# Designing a minibinder against a WYL domain-containing protein

Our target is a WYL domain-containing protein.

Target sequence: MNGLIAAAIEQRRLLKLVYSAGSRIVEPHVYGRTSDSKELLRCYQLAGESASRHRAGWKLLRARDVAAIEVLDVRFEPRAGYKPGDPAIRQVFARV

Starting binder: QVEAAASRSRRIRPALRRLERAFSRLLPGLAREVRTLFEIGLDNPPDDAEEWLENVYRIFLRQVDPAHRPRLTRAYRRMRRFIRRVLRQ

The two are predicted to dock like this:
């Protein structure tokens, strides 16, 4: 479990997530574990790199793929259309 | 399509830099975060520049000194009009 991700969700702060391909700025909404022990982050991406062509919008990211995390001193409000009950996330560590 | 998005980004980049500076002045305690958001957006041009700009505006609107909100909103609206004009061409 990554404590910075959980804290950012509880504090409603933006995250900068660094991947090998580039960085993303996201609004983290739900963080938890799947039934096969993978950790997922449900977030709204504001800007940055994306494997798809859509560089903004809802993403489901693997915490394992993140090389570095920076909690930004900027707050956000939960988005309209937020889905708090993600069926892939069986054990919720944090949610907004 | 990638080339088109990069061309549109190049056309609006100087105006986005001016907007970044305006936002940083209106939010001095968050100037680094303003720069970070704008730099990442410029380095990774969004498919929908208006949507990106609106997201950035809404985040900082909630955190700007209330006395400066009209100035932030005017800067945002001016930039939104500029983006709309550029993308219609």
């Amino acid at each position: 479990m990554n404590g910075l991700i959980a804290a950012a969700i509880e504090q409603r702060r933006l995250l900068k997530l660094v991947y090998s391909a580039g960085s993303r700025i996201v609004e983290p909404h739900v963080y938890g574990r799947t039934s096969d022990s993978k950790e997922l982050l449900r977030c709204y991406q504001l800007a940055g790199e994306s494997a798809s062509r859509h560089r903004a919008g809802w993403k489901l990211l693997r915490a394992r793929d993140v090389a570095a995390i920076e909690v930004l001193d900027v707050r956000f409000e939960p988005r309209a259309g937020y889905k708090p009950g993600d069926p892939a996330i069986r054990q919720v560590f944090a949610r907004v | 399509q990638v080339e088109a998005a990069a061309s549109r980004s190049r056309r609006i980049r100087p105006a986005l830099r001016r907007l970044e500076r305006a936002f940083s002045r209106l939010l001095p305690g968050l100037a680094r975060e303003v720069r970070t958001l704008f730099e990442i957006g410029l380095d990774n041009p969004p498919d929908d520049a208006e949507e990106w700009l609106e997201n950035v505006y809404r985040i900082f609107l909630r955190q700007v000194d209330p006395a400066h909100r009209p100035r932030l909103t005017r800067a945002y609206r001016r930039m939104r009009r500029f983006i709309r004009r550029v993308l219609r061409q």

Every structure and every effect on binding that follows is computed, and none has been measured.

## The binder's tail, helix 3 and the loop before it

Trial 1 makes the swap R88A, and the design ranks about level with the starting binder, our parent sequence for now. Position 88 lies in the binder's tail, where neither arginine nor alanine keeps a steady contact with the target. Removing a charge there appears to matter little, and we keep the arginine.

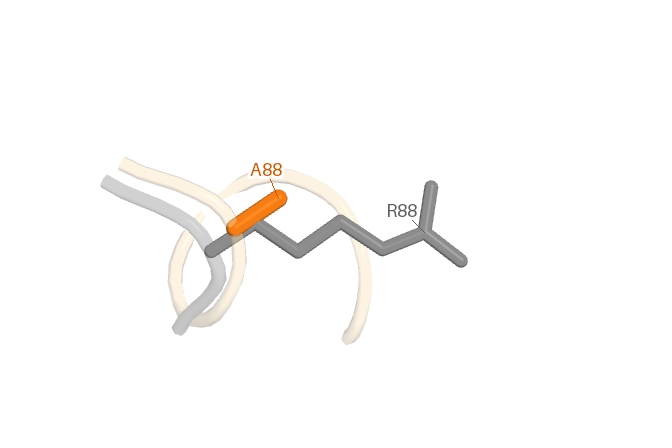
R88A, with no target residue near enough to draw; in the close-ups, old side chains are gray, new ones orange and target residues blue. Only one of the repeated predictions is pictured each time, with dashes for its possible hydrogen bonds; some don't hold up in repeat predictions, and the text doesn't count them.

Trial 2 tries P45N/Q63S, which ranks lower. In the loop before helix 3, the binder's P45 makes a backbone hydrogen bond to target R55, a residue the asparagine only grazes. On helix 3, Q63 lies against target V74 and R75 and hydrogen-bonds to the R75 backbone, while the shorter serine holds no lasting contact. Binder I59 picks up target V74, but binder N44 loses target G48. Both swaps give something up, so we cannot divide the blame.

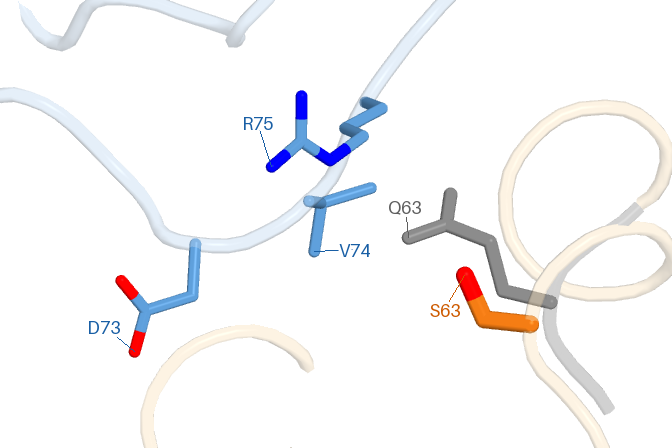
Q63S, shown with target D73, V74 and R75.

In trial 3 we have Q63D alone, and it ranks below the parent sequence. Aspartate forms a salt bridge with target R75, which sounds attractive. But it is a carbon shorter than glutamine, and both the packing and the hydrogen bond to the target backbone disappear. The charge pair seems a poor exchange for that close fit.

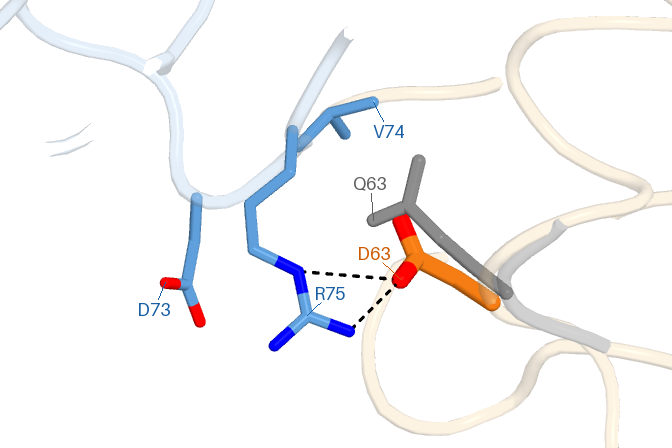
Q63D beside target D73, V74 and R75.

Trial 4, N55D, leaves the ranking essentially unchanged. On helix 3, the binder's N55 rests on target L46 and hydrogen-bonds to target R79. Aspartate turns that bond into a salt bridge but gives up the packing. Nearby, binder W52 gains a hydrogen bond to the backbone of target L46, and binder I59 loses target L14. These gains and losses may simply cancel, and asparagine stays.

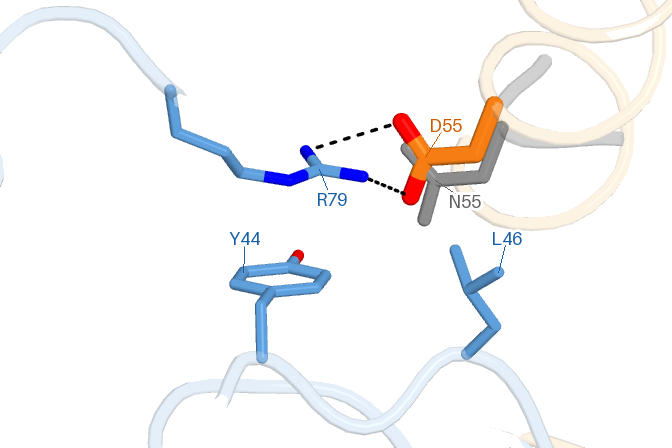
N55D with target Y44, L46 and R79.

Trial 5 combines N44V/N55D and ranks far lower. This time binder D55 has both the salt bridge to target R79 and the packing on target L46. In the binder's loop, position 44 moves from target G48 to A47 on becoming valine. Binder E33 and T36 gain contacts with target D73 and L72, respectively, but binder I40 loses target K16, P45 loses its bond to target R55, and Q63 leaves target V74.

Since N55D alone was neutral, suspicion falls on the valine, by itself or in this pairing. Asparagine can adopt backbone angles that a branched valine resists, so the loop's shape may be at stake.

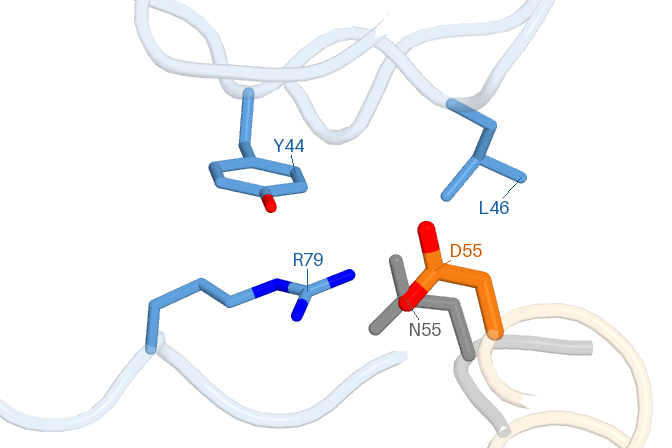
The N55D swap of this pair, near target Y44, L46 and R79.

## Helices 1 to 3 and the target's L72–R79 stretch

With trial 6 comes E33D, and the design ranks higher. On helix 2, the binder's E33 touches target V74 and sits near the like charge of target D73. The shorter aspartate lies against target L72, D73 and V74 and hydrogen-bonds to the backbone of D73 and V74.

Notice that the like charges are still close together. The likely gain is geometric: an exposed loop backbone offers NH groups, and aspartate seems to have the right length to meet them. E33D enters the parent sequence.

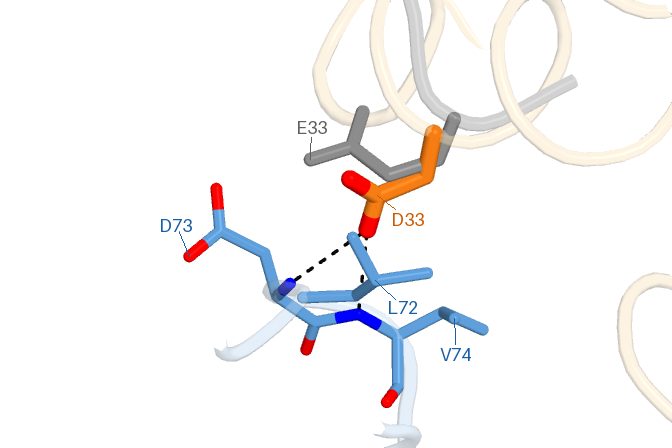
E33D alongside target L72, D73 and V74.

Trial 7 tests N55R, which ranks lower than this new parent sequence. The binder's arginine lies against target Y44 and L46, but the hydrogen bond to target R79 is gone. Asparagine and aspartate both offer that positive side chain an oxygen, whereas another arginine offers it none, which plausibly explains the drop.

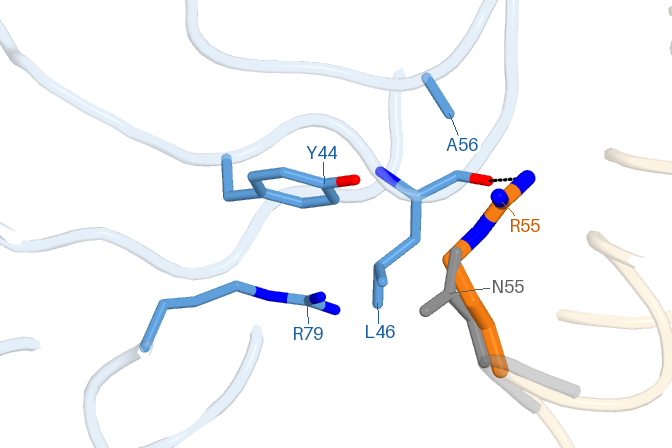
N55R among target Y44, L46, A56 and R79.

For trial 8 the swap is L16F, and the ranking hardly moves. This position is on the binder's helix 1, and neither side chain makes sustained contact with the target. The larger ring seems tolerated without adding anything, so leucine remains.

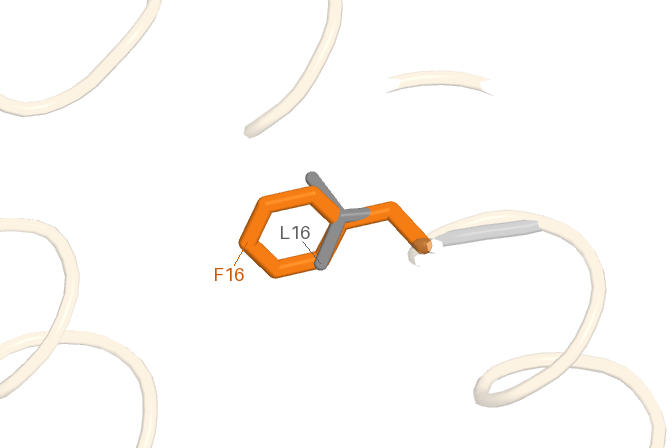
L16F, with no target residue close enough to be drawn.

Trial 9 makes L37I and ranks about the same as the parent sequence. On helix 2, the binder's leucine touches target L14 and I25, while the isoleucine touches target L72 instead. It looks like an even trade of hydrophobic partners, and the swap is not kept from this trial.

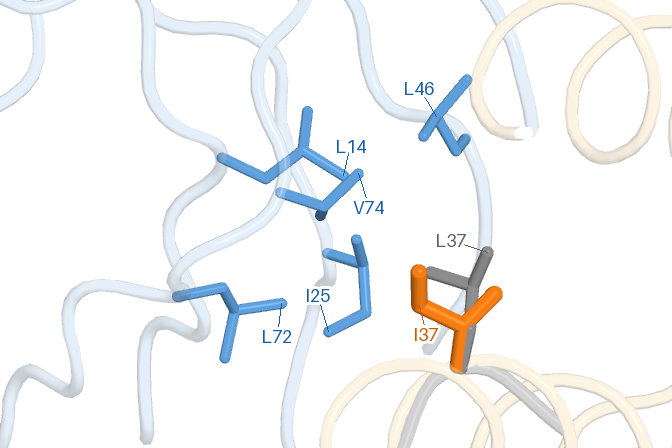
L37I with target L14, I25, L46, L72 and V74.

Trial 10 brings Q63E, with no real change in rank. The binder's glutamate keeps the packing on target V74 and the hydrogen bond to the backbone of target R75, and adds a salt bridge to R75. Binder D47 also gains a hydrogen bond to the backbone of target R55.

Compare this with aspartate, which had the same charge and ranked lower. Reach appears to matter more than charge at position 63. Glutamine stays.

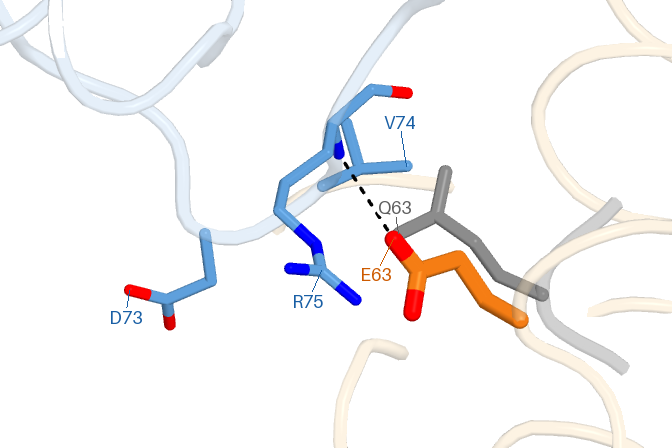
Q63E next to target D73, V74 and R75.

In trial 11, F60L ranks on a par with the parent sequence. Either side chain extends from the binder's helix 3 to touch target V74, and the only other difference is that binder D33 comes near the like charge of target E70. An aromatic ring is apparently not essential for covering that valine, though we retain it.

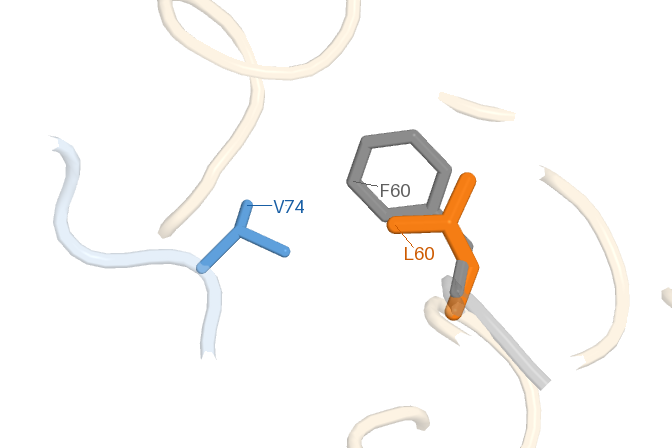
F60L facing target V74.

## The hydrophobic surface around target I25, A47 and V74

Trial 12 pairs I40V/W52F, and the result ranks higher. On helix 2, the binder's I40 touches target K16, I25 and A47. Valine keeps I25 and A47 and exchanges K16 for S23. On helix 3, the binder's W52 only brushes target L46 and A47, whereas phenylalanine settles against A47.

Both swaps trim a side chain while keeping it hydrophobic, which may let the helices sit more snugly on the target's strands. Neither is tested alone, so the credit belongs to the pair, and both join the parent sequence.

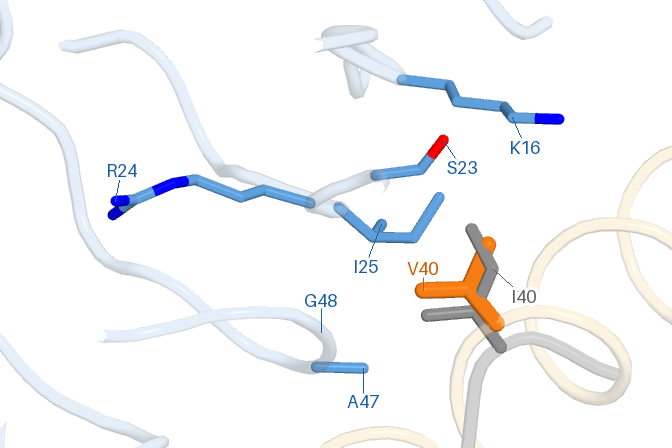
I40V with target K16, S23, R24, I25, A47 and G48.

Trial 13 returns to L37I, and the design ranks above the parent sequence. In this background the binder's leucine touches only target I25, while isoleucine reaches target L14, I25, L72 and V74. Binder V40 also gains target R24, and binder N44 gains target A47, although binder D33 draws near the like charge of target E70.

The same swap was neutral before I40V/W52F. Position 40 is about a helical turn from 37, so the smaller neighbour may let isoleucine fit across the whole hydrophobic patch. We carry L37I forward.

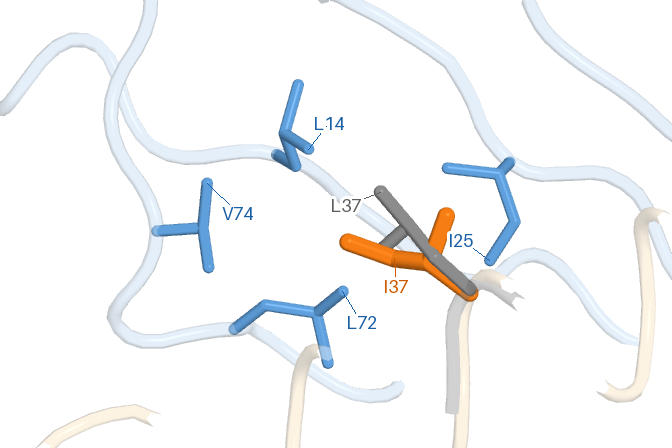
L37I amid target L14, I25, L72 and V74.

Trial 14 is F60Y, and it ranks far lower. The binder's tyrosine still touches target V74, but binder I37 loses that valine and binder V40 loses target R24. The binder's loop gains contacts, N44 with target G48 and P45 and D47 with target R55, and binder D33 moves away from target E70.

These shifts do not readily explain so large a fall. Given that leucine was tolerated earlier, one possibility is that the added hydroxyl crowds a nonpolar space or is buried without a partner.

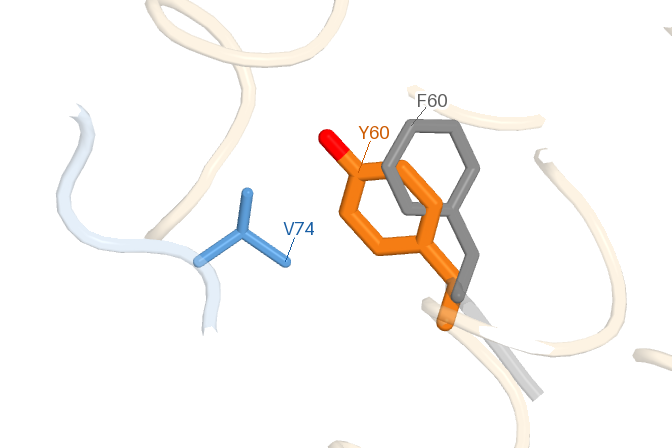
F60Y beside target V74.

In trial 15, V40Y/F52D ranks far below the parent sequence. The binder's tyrosine touches target K16 and S23, abandoning R24, I25 and A47. Its aspartate still meets target A47, but puts a charge against a methyl group. Binder I37 loses target V74, and binder N44 loses target A47.

Polar contacts do appear: binder G41 pairs its backbone with that of target G48, and binder N44 and D48 form a hydrogen bond and a salt bridge, respectively, with target R55. Binder D33 also leaves target E70. None of this seems to repay the lost hydrophobic fit, though we cannot say which swap costs more.

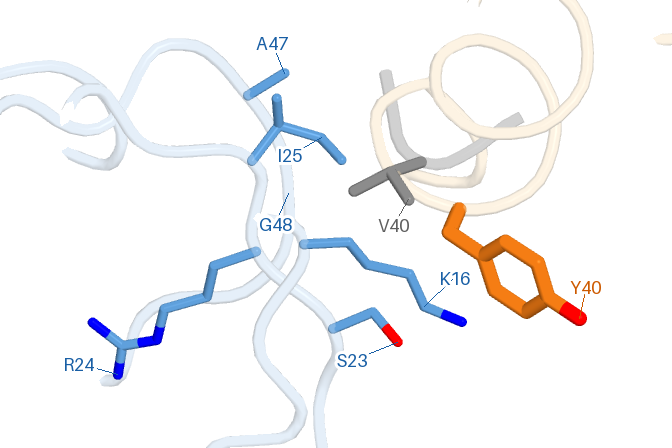
V40Y with target K16, S23, R24, I25, A47 and G48.

Trial 16 tries I59L, which ranks much like the parent sequence. On helix 3, the binder's isoleucine lies against target L14 and L46. Leucine keeps L14 and trades L46 for target F76, while binder I37 loses target V74. Either shape seems acceptable, and isoleucine stays.

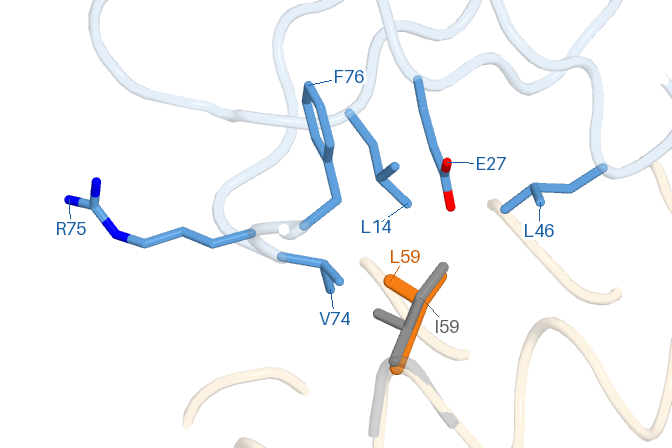
I59L among target L14, E27, L46, V74, R75 and F76.

## What this target wants

The best design overall comes from trial 13 and carries E33D/L37I/I40V/W52F. It ranks far higher than the starting binder, and its interface is predicted with confidence.

Final binder: QVEAAASRSRRIRPALRRLERAFSRLLPGLARDVRTIFEVGLDNPPDDAEEFLENVYRIFLRQVDPAHRPRLTRAYRRMRRFIRRVLRQ

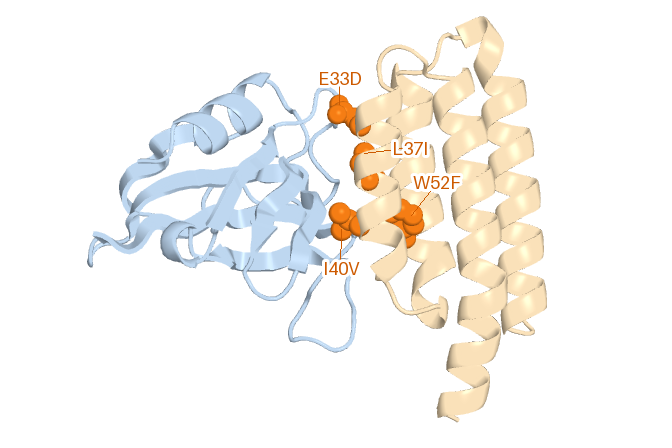
The final complex, with the target pale blue, the binder pale orange and side chains that differ from the start shown as orange spheres.

The predictions favor a closely fitted hydrophobic centre. Binder I37 spans target L14, I25, L72 and V74, in company with a compact V40 over target I25 and A47 and with F52 on A47. Binder position 59 accepts isoleucine or leucine against target L14. Position 60 accepts phenylalanine or leucine against target V74, which binder L30 also touches.

Around that centre, they favor polar side chains of the right length. Binder position 33 does best with aspartate, which meets the backbone of target D73 and V74. Position 63 wants glutamine or glutamate to reach the backbone of target R75, and position 55 wants asparagine or aspartate facing target R79. Binder R62 pairs with target E77 in both the starting and final designs, though no swap tests it. The loop residues N44 and P45, lying along target A47, G48 and R55, seem best preserved, with the caveat that each was changed only as part of a pair.

The predictions argue against tyrosine at binder position 60, arginine at 55, a short side chain at 63, and a bulky residue at 40 combined with a charge at 52. No swap that adds a salt bridge ranks higher, so on this surface, shape and hydrogen bonds to the backbone look like better guides to predicted binding than pairing charges.